# Fitting an antibody to a helix-turn-helix protein

The antibody covers a patch of helices, adjoining loops and C-terminal tail on a helix-turn-helix protein from Flavobacteriaceae. This surface mixes charged side chains with a few hydrophobic ones.

Target sequence: MKTDSIILLKLIGRRIKELREQKNLSQLQLANEVDLSKTHLGRIERAESNVTVESLTRIANYFEVRITYFFESEE

Starting antibody Fv: VH: EVQLVESGGGLIQPGGSLRLSCAASGLIVEENDMSWVRQAPGKGLEWVSVLIDSERTKYAGSVKGRFTISRDNSKNTLYLQMNSLRAEDTAVYYCARERYYGRMDVWGQGTTVTVSS VL: DIQMTQSPSSLSASVGDRVTITCRASQSINKWLNWYQQKPGKAPKLLIYAASKLRSGVPSRFSGSGSGTDFTLTISSLQPEDFATYYCQQGIITQPLTFGPGTKVDIK

Structure prediction before any mutation:
């Protein structure tokens, strides 16, 4: 089975947006907490740009989730 | 087959301490978010704690400061250290795997803790 | 903490009946709502997650719906093995998870 990178980027972006909304944060608020620009975070959430492991690590640490959370299939 | 087996329950006096164990097979405790959930006699379910990794834990307010969740990777076993026990801690304690959407898709059969004089 | 309520607290029903159980959250939880079945002396079993997604192996007579604060579990045609207590649980992982108080479904 082969995974397309755009499918994975969409999943990652959705998971980030869901966590942000759980804490009632704007994109700007989250970006400030995880040391990203608002514009870059927005693009990550919409799967319009790539995301680094370093950026995902900062986001995972902020939300206190395992980095693998962004990659888990729903079942 | 994935199995979780709790042990270590028993009768203890208020103020006492007890350590619960959850031995896992078919999953790797280090690679999963692992939770404790309890159920007092005749009552509903209460989430107690989750271990996300070796440095990150979350606790229900009712147990914070008294209970410590931990694991031993070489034994593939989750623990709940319970200190300063109170009568209201009396319950069946389940361990569970916590997944995306906060769902608990694997449960043990529970171990009973009774805190009584 | 997000508080969960369930209605009714108990009900009596016959095999073949359509059963509806409701769950309400004290604040919006989007679709982050899970349903569990528990029989006496047994651990809970996950039935439904994300409000409406049926866990693999759960019979299709079980369905879930809702979003925001109001959620429903439906059993379209009650079977003898469905007499149990049903719990909803909010899945907002950035806060302590909480369960509803349960709905007991008994034989009539």
């Amino acid at each position: 089975m082969k995974t397309d990178s755009i499918i994975l980027l969409k999943l990652i972006g959705r998971r980030i947006k869901e966590l942000r909304e759980q804490k009632n944060l704007s994109q700007l608020q989250l970006a400030n907490e995880v040391d990203l620009s608002k514009t870059h975070l927005g693009r990550i959430e919409r799967a319009e740009s790539n995301v680094t492991v370093e950026s995902l690590t900062r986001i995972a640490n902020y939300f206190e989730v395992r980095i693998t959370y962004f990659f888990e299939s729903e079942e | 087959e994935v199995q979780l087996v709790e042990s270590g329950g028993g009768l203890i006096q208020p103020g006492g301490s007890l350590r619960l164990s959850c031995a896992a097979s078919g999953l790797i405790v280090e690679e999963n978010d692992m939770s404790w959930v309890r159920q007092a006699p005749g009552k509903g379910l209460e989430w107690v704690s989750v271990l996300i990794d070796s440095e990150r834990t979350k606790y229900a307010g009712s147990v914070k400061g008294r209970f410590t969740i931990s694991r031993d990777n070489s034994k593939n076993t989750l623990y709940l250290q319970m200190n300063s026990l109170r009568a209201e801690d009396t319950a069946v304690y389940y361990c569970a795997r916590e997944r995306y959407y906060g769902r608990m898709d694997v449960w043990g059969q529970g171990t009973t803790v009774t805190v009584s004089s | 903490d997000i508080q969960m309520t369930q209605s009714p607290s108990s009900l009596s029903a016959s095999v073949g009946d359509r059963v509806t159980i409701t769950c309400r959250a004290s604040q919006s939880i989007n679709k982050w709502l899970n349903w569990y079945q528990q029989k006496p002396g047994k651990a809970p079993k996950l039935l439904i997650y994300a409000a409406s997604k049926l866990r693999s192996g759960v019979p299709s007579r079980f369905s879930g719906s809702g979003s925001g604060t109001d959620f429903t579990l439906t059993i379209s045609s009650l079977q003898p093995e469905d007499f149990a207590t049903y719990y909803c649980q909010q899945g907002i992982i950035t806060q302590p998870l909480t369960f509803g108080p349960g709905t007991k479904v008994d034989i009539k």

H: and L: mark the antibody's heavy and light chains, and unprefixed residues belong to the target. Numbering runs sequentially along each chain. All structures and outcomes here are computed, not measured. Each round is compared with the reference, the best design so far.

## Round 1: H:Ile52Val, H:Lys58Asp, H:Tyr100Phe

What comes of changing three heavy-chain residues at once?

The modelled interaction gets weaker. In the reference, H:Ile52 rests on Val65 and makes a backbone hydrogen bond to Arg66, H:Lys58 grazes Phe63 and Glu64, and H:Tyr100 lies against Arg15, Tyr69 and Glu74. The mutant cannot be placed reliably, and no single mutation can be blamed.

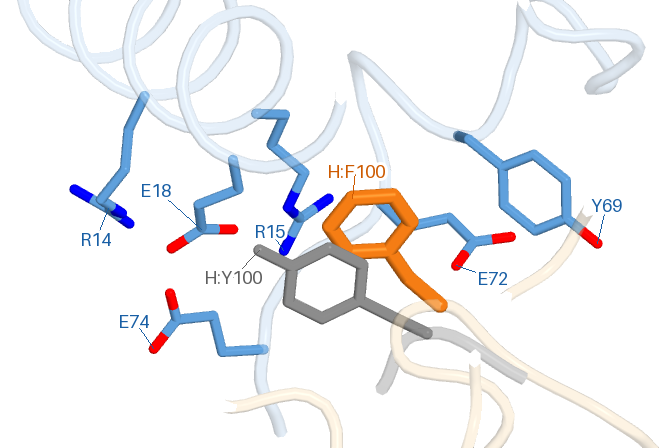
H:Tyr100Phe near Arg15, Tyr69 and Glu74, with the old side chain gray, the new one orange and target residues blue. In every panel, a dashed line is a polar contact in that particular model; only those that persist from model to model count as bonds in the text.

## Round 2: L:Asn30Lys

Does a lysine near Glu21 matter?

The modelled interaction is essentially unchanged, so the reference stands. Asparagine only brushes Glu21, while the longer lysine lies against it, without forming a salt bridge.

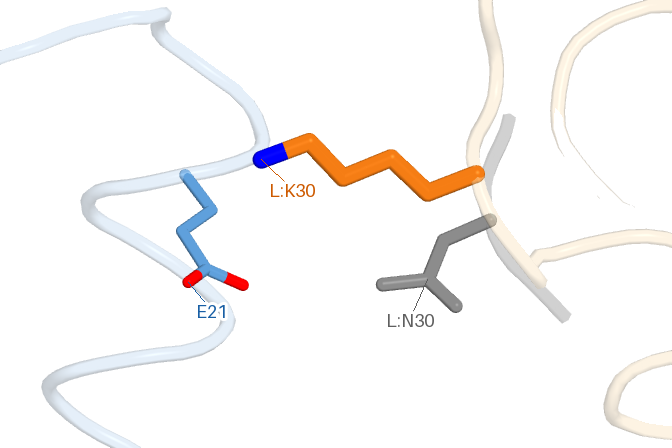
L:Asn30Lys beside Glu21.

## Round 3: H:Glu31Val, H:Arg103Asp

What follows from removing one charge and reversing another?

The pair is computed to be unfavorable. H:Glu31 sits at the fringe of Arg66, and H:Arg103 hydrogen-bonds to the Glu74 backbone. The mutant's pose is uncertain, but an aspartate facing the acidic tail is a plausible cost.

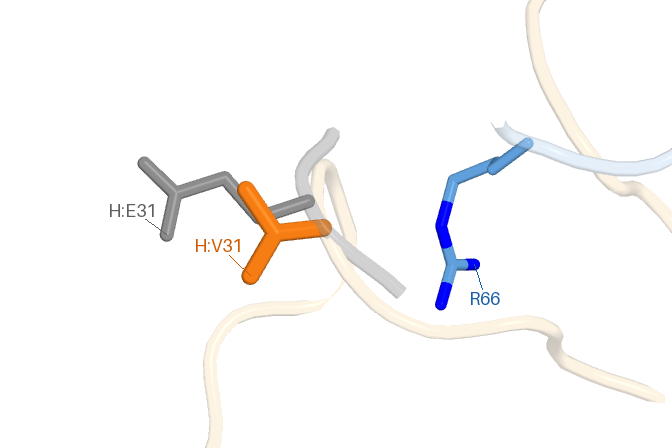
H:Glu31Val beside Arg66.

## Round 4: L:Thr94Phe

How does an aromatic ring fare in CDR-L3?

The modelled interaction gets stronger, and this design becomes the reference. Threonine touches Gln22 and Lys23, with a backbone hydrogen bond to Gln22. Phenylalanine loses that bond but keeps both neighbors and reaches Leu19 and Phe63. Covering these hydrophobic side chains probably explains the gain.

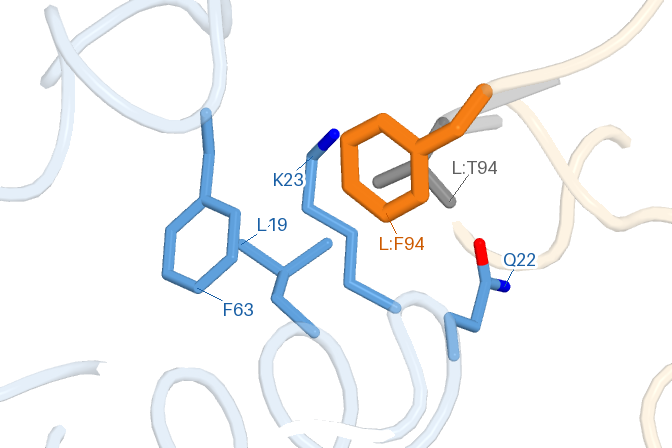
L:Thr94Phe among Leu19, Gln22, Lys23 and Phe63.

## Round 5: L:Gly91Asp, L:Ile93Val

What happens when two more residues in that loop change?

The modelled interaction becomes much weaker. Both original residues bond to Gln22 through their backbones, and the mutant has no dependable pose. Adding a side chain at the glycine may disturb the loop, though the valine could contribute too.

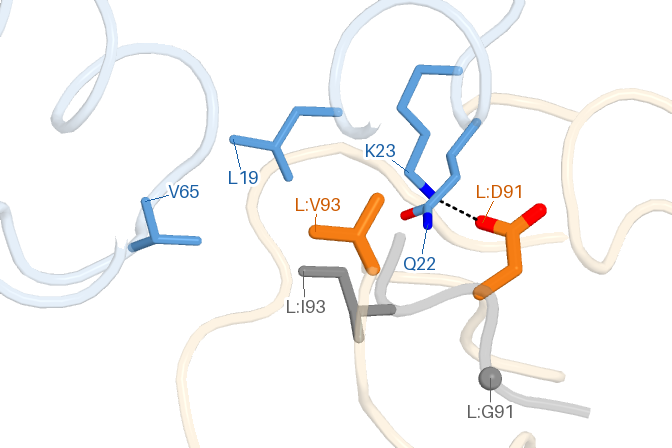
L:Gly91Asp and L:Ile93Val near Leu19, Gln22, Lys23 and Val65.

## Round 6: H:Asp33Tyr, L:Trp32Tyr, L:Phe94Thr

What do two tyrosines and a return to threonine do?

Together they are computed to be strongly unfavorable. H:Tyr33 replaces a salt bridge to Arg66 with packing and a bond to its backbone. L:Tyr32 keeps the tryptophan's contacts with Glu18 and Gln22. L:Thr94 holds only Lys23, giving up Leu19, Gln22 and Phe63, which likely accounts for part of the loss.

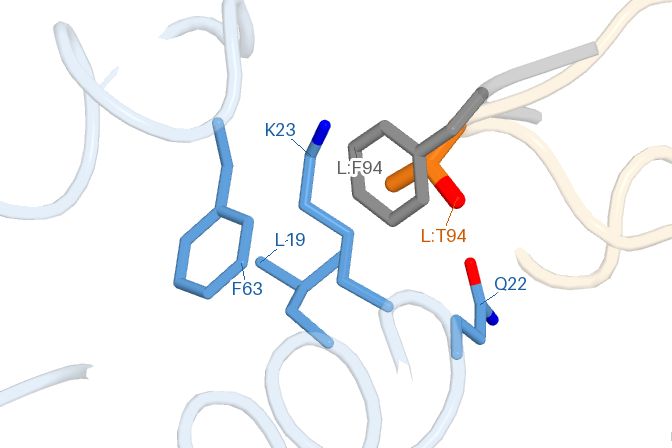
L:Phe94Thr with Leu19, Gln22, Lys23 and Phe63.

## Round 7: H:Asp33Arg

What if the charge facing Arg66 is reversed?

The modelled interaction weakens. The salt bridge to Arg66 disappears, as does H:Asn32's backbone bond to it. The new arginine bonds to the Glu64 backbone, H:Lys58 pairs with Glu64, and L:Tyr49 bonds to Glu74, but these apparently fail to compensate.

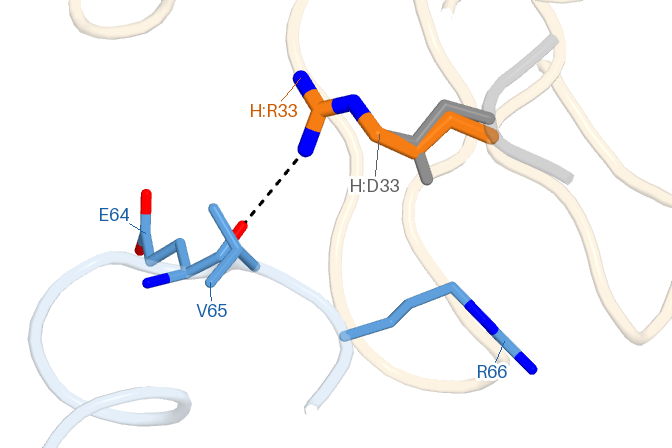
H:Asp33Arg near Glu64, Val65 and Arg66.

## Round 8: H:Glu30Asp, H:Asn32Asp, H:Tyr101Lys

How does the interface respond to two aspartates and a lysine?

The combination is computed to be highly unfavorable, with no trustworthy pose. In the reference, H:Glu30 and H:Asn32 make backbone bonds to Arg66, while H:Tyr101 hydrogen-bonds to Arg14, Glu18 and Glu74. Losing its ring may matter, but the three effects cannot be separated.

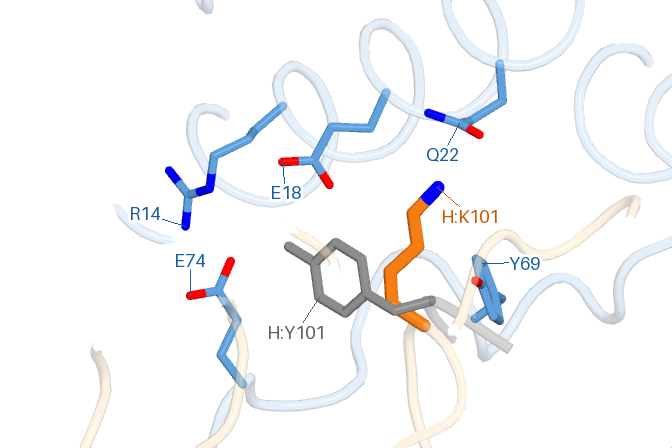
H:Tyr101Lys near Arg14, Glu18 and Glu74.

## Round 9: H:Tyr100Leu

What does leucine do in place of this CDR-H3 tyrosine?

It is computed to be favorable and joins the reference. Leucine gives up a hydrogen bond to Arg15, still packs against Arg15 and Tyr69, and adds Glu72. Next door, H:Tyr101 settles against Glu74, although L:Lys31 loses a salt bridge to Glu18. Fit seems to count for more here than the hydroxyl does.

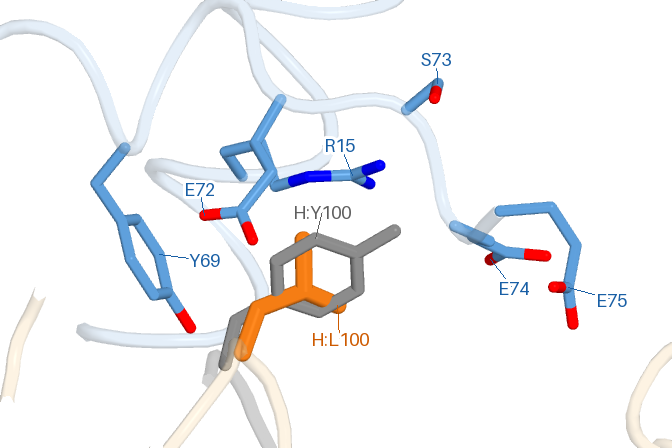
H:Tyr100Leu among Arg15, Tyr69 and Glu72.

## Round 10: H:Ile52Leu

Does swapping isoleucine for its isomer make a difference?

The modelled interaction gets far weaker. Isoleucine makes a backbone bond to Arg66, whereas the leucine design cannot be positioned with confidence. That bond alone does not explain the result. Since valine also appeared in a weaker design, isoleucine's exact shape may support CDR-H2.

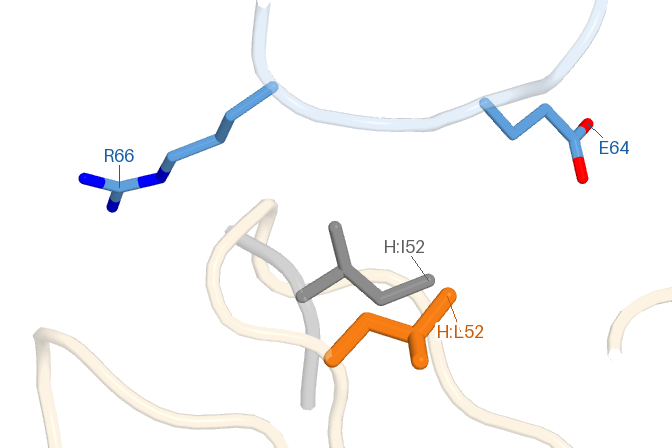
H:Ile52Leu near Glu64 and Arg66.

## Round 11: H:Tyr101Trp

What does a larger ring do here?

The modelled interaction stays about level, and the reference is kept. Tyrosine both packs against and hydrogen-bonds to Glu18 and Glu74. Tryptophan lies on Glu18, Leu19 and Gln22 instead, and L:Gly91 loses its bond to Gln22. New packing may simply offset the lost contacts.

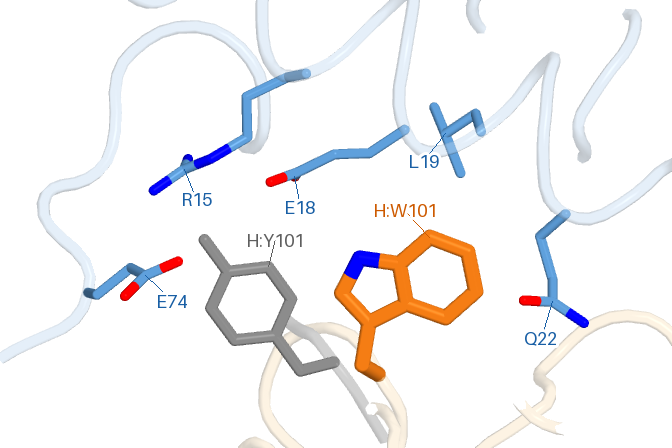
H:Tyr101Trp among Glu18, Leu19, Gln22 and Glu74.

## Round 12: H:Tyr101Trp, L:Asn30Lys

What happens when these two mutations are combined?

The modelled interaction strengthens, and both enter the reference. This time tryptophan keeps the tyrosine's packing on Glu18 and Glu74 and its bond to Glu18. Lysine bonds to the backbone of Glu21, a residue asparagine hardly reaches, and H:Arg56 gains bonds to Asn61 and the Val65 backbone. Neither mutation helped alone, so the benefit may depend on the pairing, although the lysine was tried on an earlier reference.

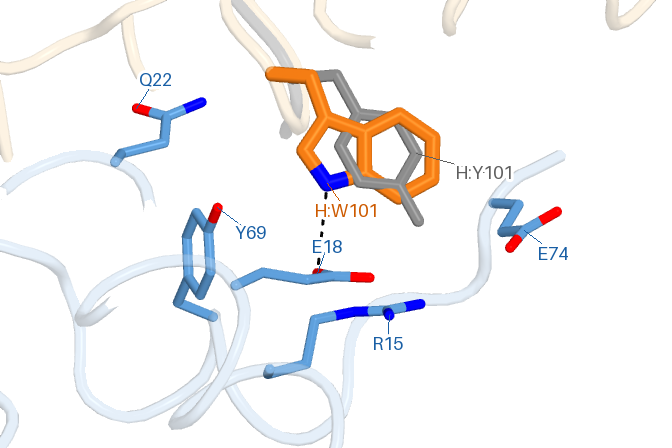
H:Tyr101Trp near Arg15, Glu18 and Glu74.

## Round 13: H:Leu100Ile, L:Tyr49Ser, L:Phe94Trp

What results from resizing or reshaping three contact residues?

The set is computed to be markedly unfavorable. H:Ile100 keeps Tyr69 and Glu72 but loses Arg15. L:Ser49 lacks the tyrosine's hydrogen bond to Glu75, and H:Arg99 also lets go of the tail. L:Trp94 retains Gln22, Lys23 and Phe63 but misses Leu19. Any of these losses could contribute.

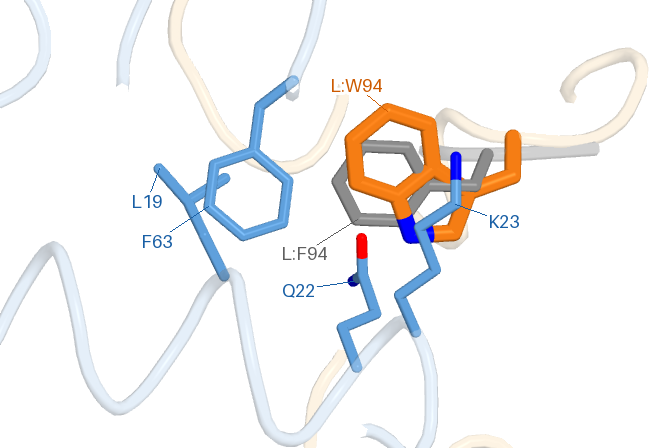
L:Phe94Trp with Leu19, Gln22, Lys23 and Phe63.

## Round 14: H:Asp33Arg, H:Glu98Gln, H:Arg103Lys

How does the charge reversal behave alongside two CDR-H3 mutations?

The modelled interaction gets stronger, and all three are carried forward. H:Arg33 trades the aspartate's salt bridge with Arg66 for one with Glu72, a partner it did not find in round 7. Position H:98 makes no stable target contact before or after, and H:Lys103 preserves the bond to the Glu74 backbone. Removing negative charge may suit the acidic tail, but no mutation can take sole credit.

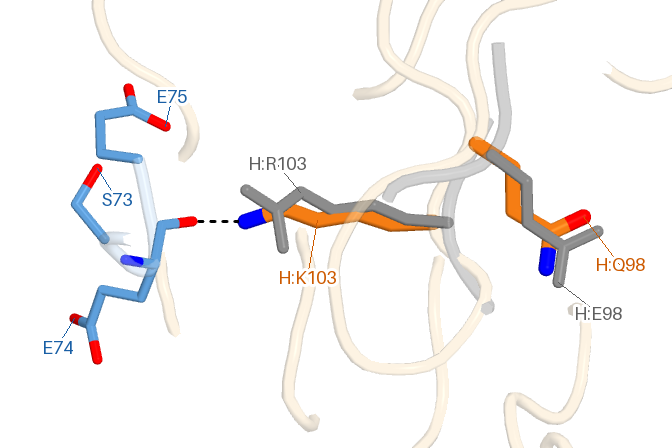
H:Arg103Lys and H:Glu98Gln near Ser73, Glu74 and Glu75.

## Round 15: L:Gly91Ser

What is the effect of a small side chain at this glycine?

The modelled interaction weakens sharply. Glycine's backbone bond to Gln22 is lost, and serine scarcely touches that residue. Together with round 5, this suggests that the loop needs glycine's small size or backbone freedom.

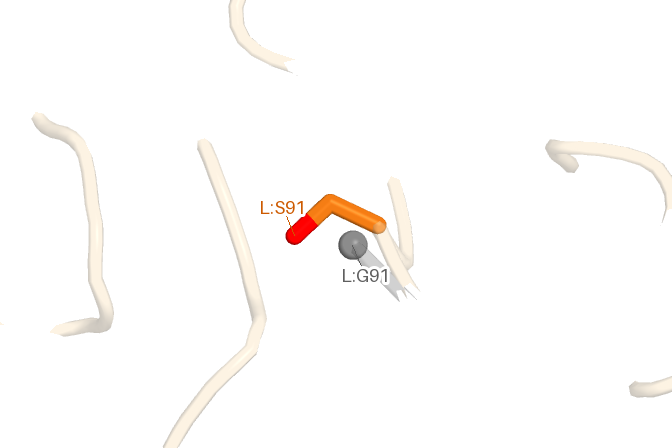
L:Gly91Ser, with no target residue close enough to be drawn.

## Round 16: H:Arg33Phe, L:Phe94Leu

How do hydrophobic replacements at these two sites fare?

They are computed to be very unfavorable. H:Phe33 lies on Val65 and Arg66 and forfeits the salt bridge to Glu72, though H:Arg99 picks one up. L:Leu94 keeps Gln22, Lys23 and Phe63 but, like threonine and tryptophan, misses Leu19. Either mutation could be responsible.

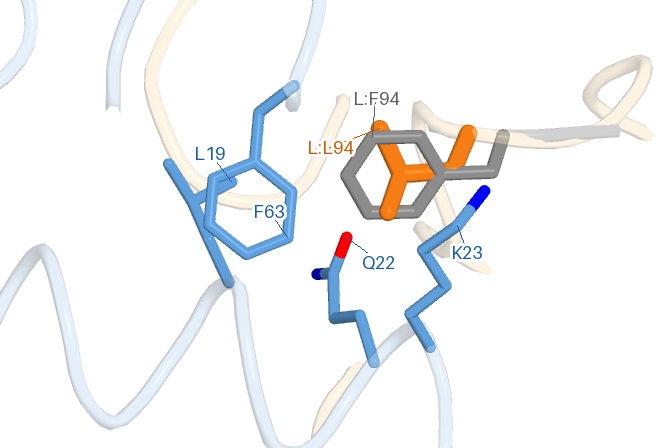
L:Phe94Leu with Leu19, Gln22, Lys23 and Phe63.

## What this target wants from a binder

The best design comes from round 14, and its modelled interaction is far stronger than the starting antibody's. It carries H:Asp33Arg, H:Glu98Gln, H:Tyr100Leu, H:Tyr101Trp, H:Arg103Lys, L:Asn30Lys and L:Thr94Phe.

Final sequence: VH: EVQLVESGGGLIQPGGSLRLSCAASGLIVEENRMSWVRQAPGKGLEWVSVLIDSERTKYAGSVKGRFTISRDNSKNTLYLQMNSLRAEDTAVYYCARQRLWGKMDVWGQGTTVTVSS VL: DIQMTQSPSSLSASVGDRVTITCRASQSIKKWLNWYQQKPGKAPKLLIYAASKLRSGVPSRFSGSGSGTDFTLTISSLQPEDFATYYCQQGIIFQPLTFGPGTKVDIK

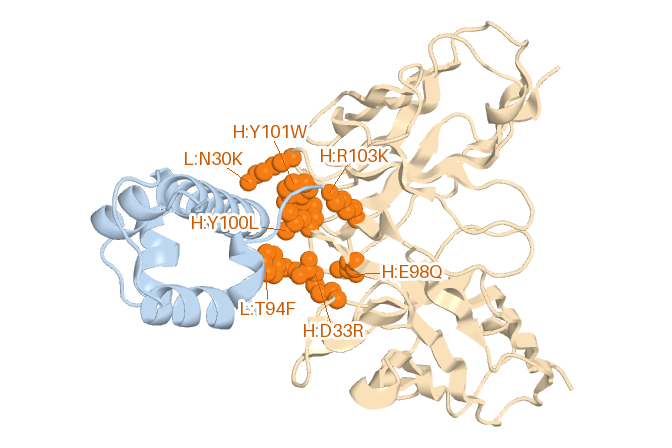
The final complex, with the target pale blue, the binder pale orange and side chains that differ from the start as orange spheres.

The predictions favor hydrophobic side chains of particular shapes. Phenylalanine at L:94 is the only residue tried there that spans Leu19 and Phe63, and leucine at H:100 fits against Arg15, Tyr69 and Glu72. Aromatic rings at H:101 and L:32 cover Glu18, with tryptophan at H:101 favored alongside lysine at L:30.

They also favor keeping the backbone bonds to Gln22 and Arg66, with glycine at L:91 and isoleucine at H:52. Positive residues at H:33, H:103 and L:53 meet the tail's Glu72 and Glu74, though arginine at H:33 is favored only in combination.

The clearest things to avoid are a side chain at L:91 and leucine at H:52. Replacing L:Phe94 or putting an acid at H:103 also looks unfavorable, though those changes were only tested together with others.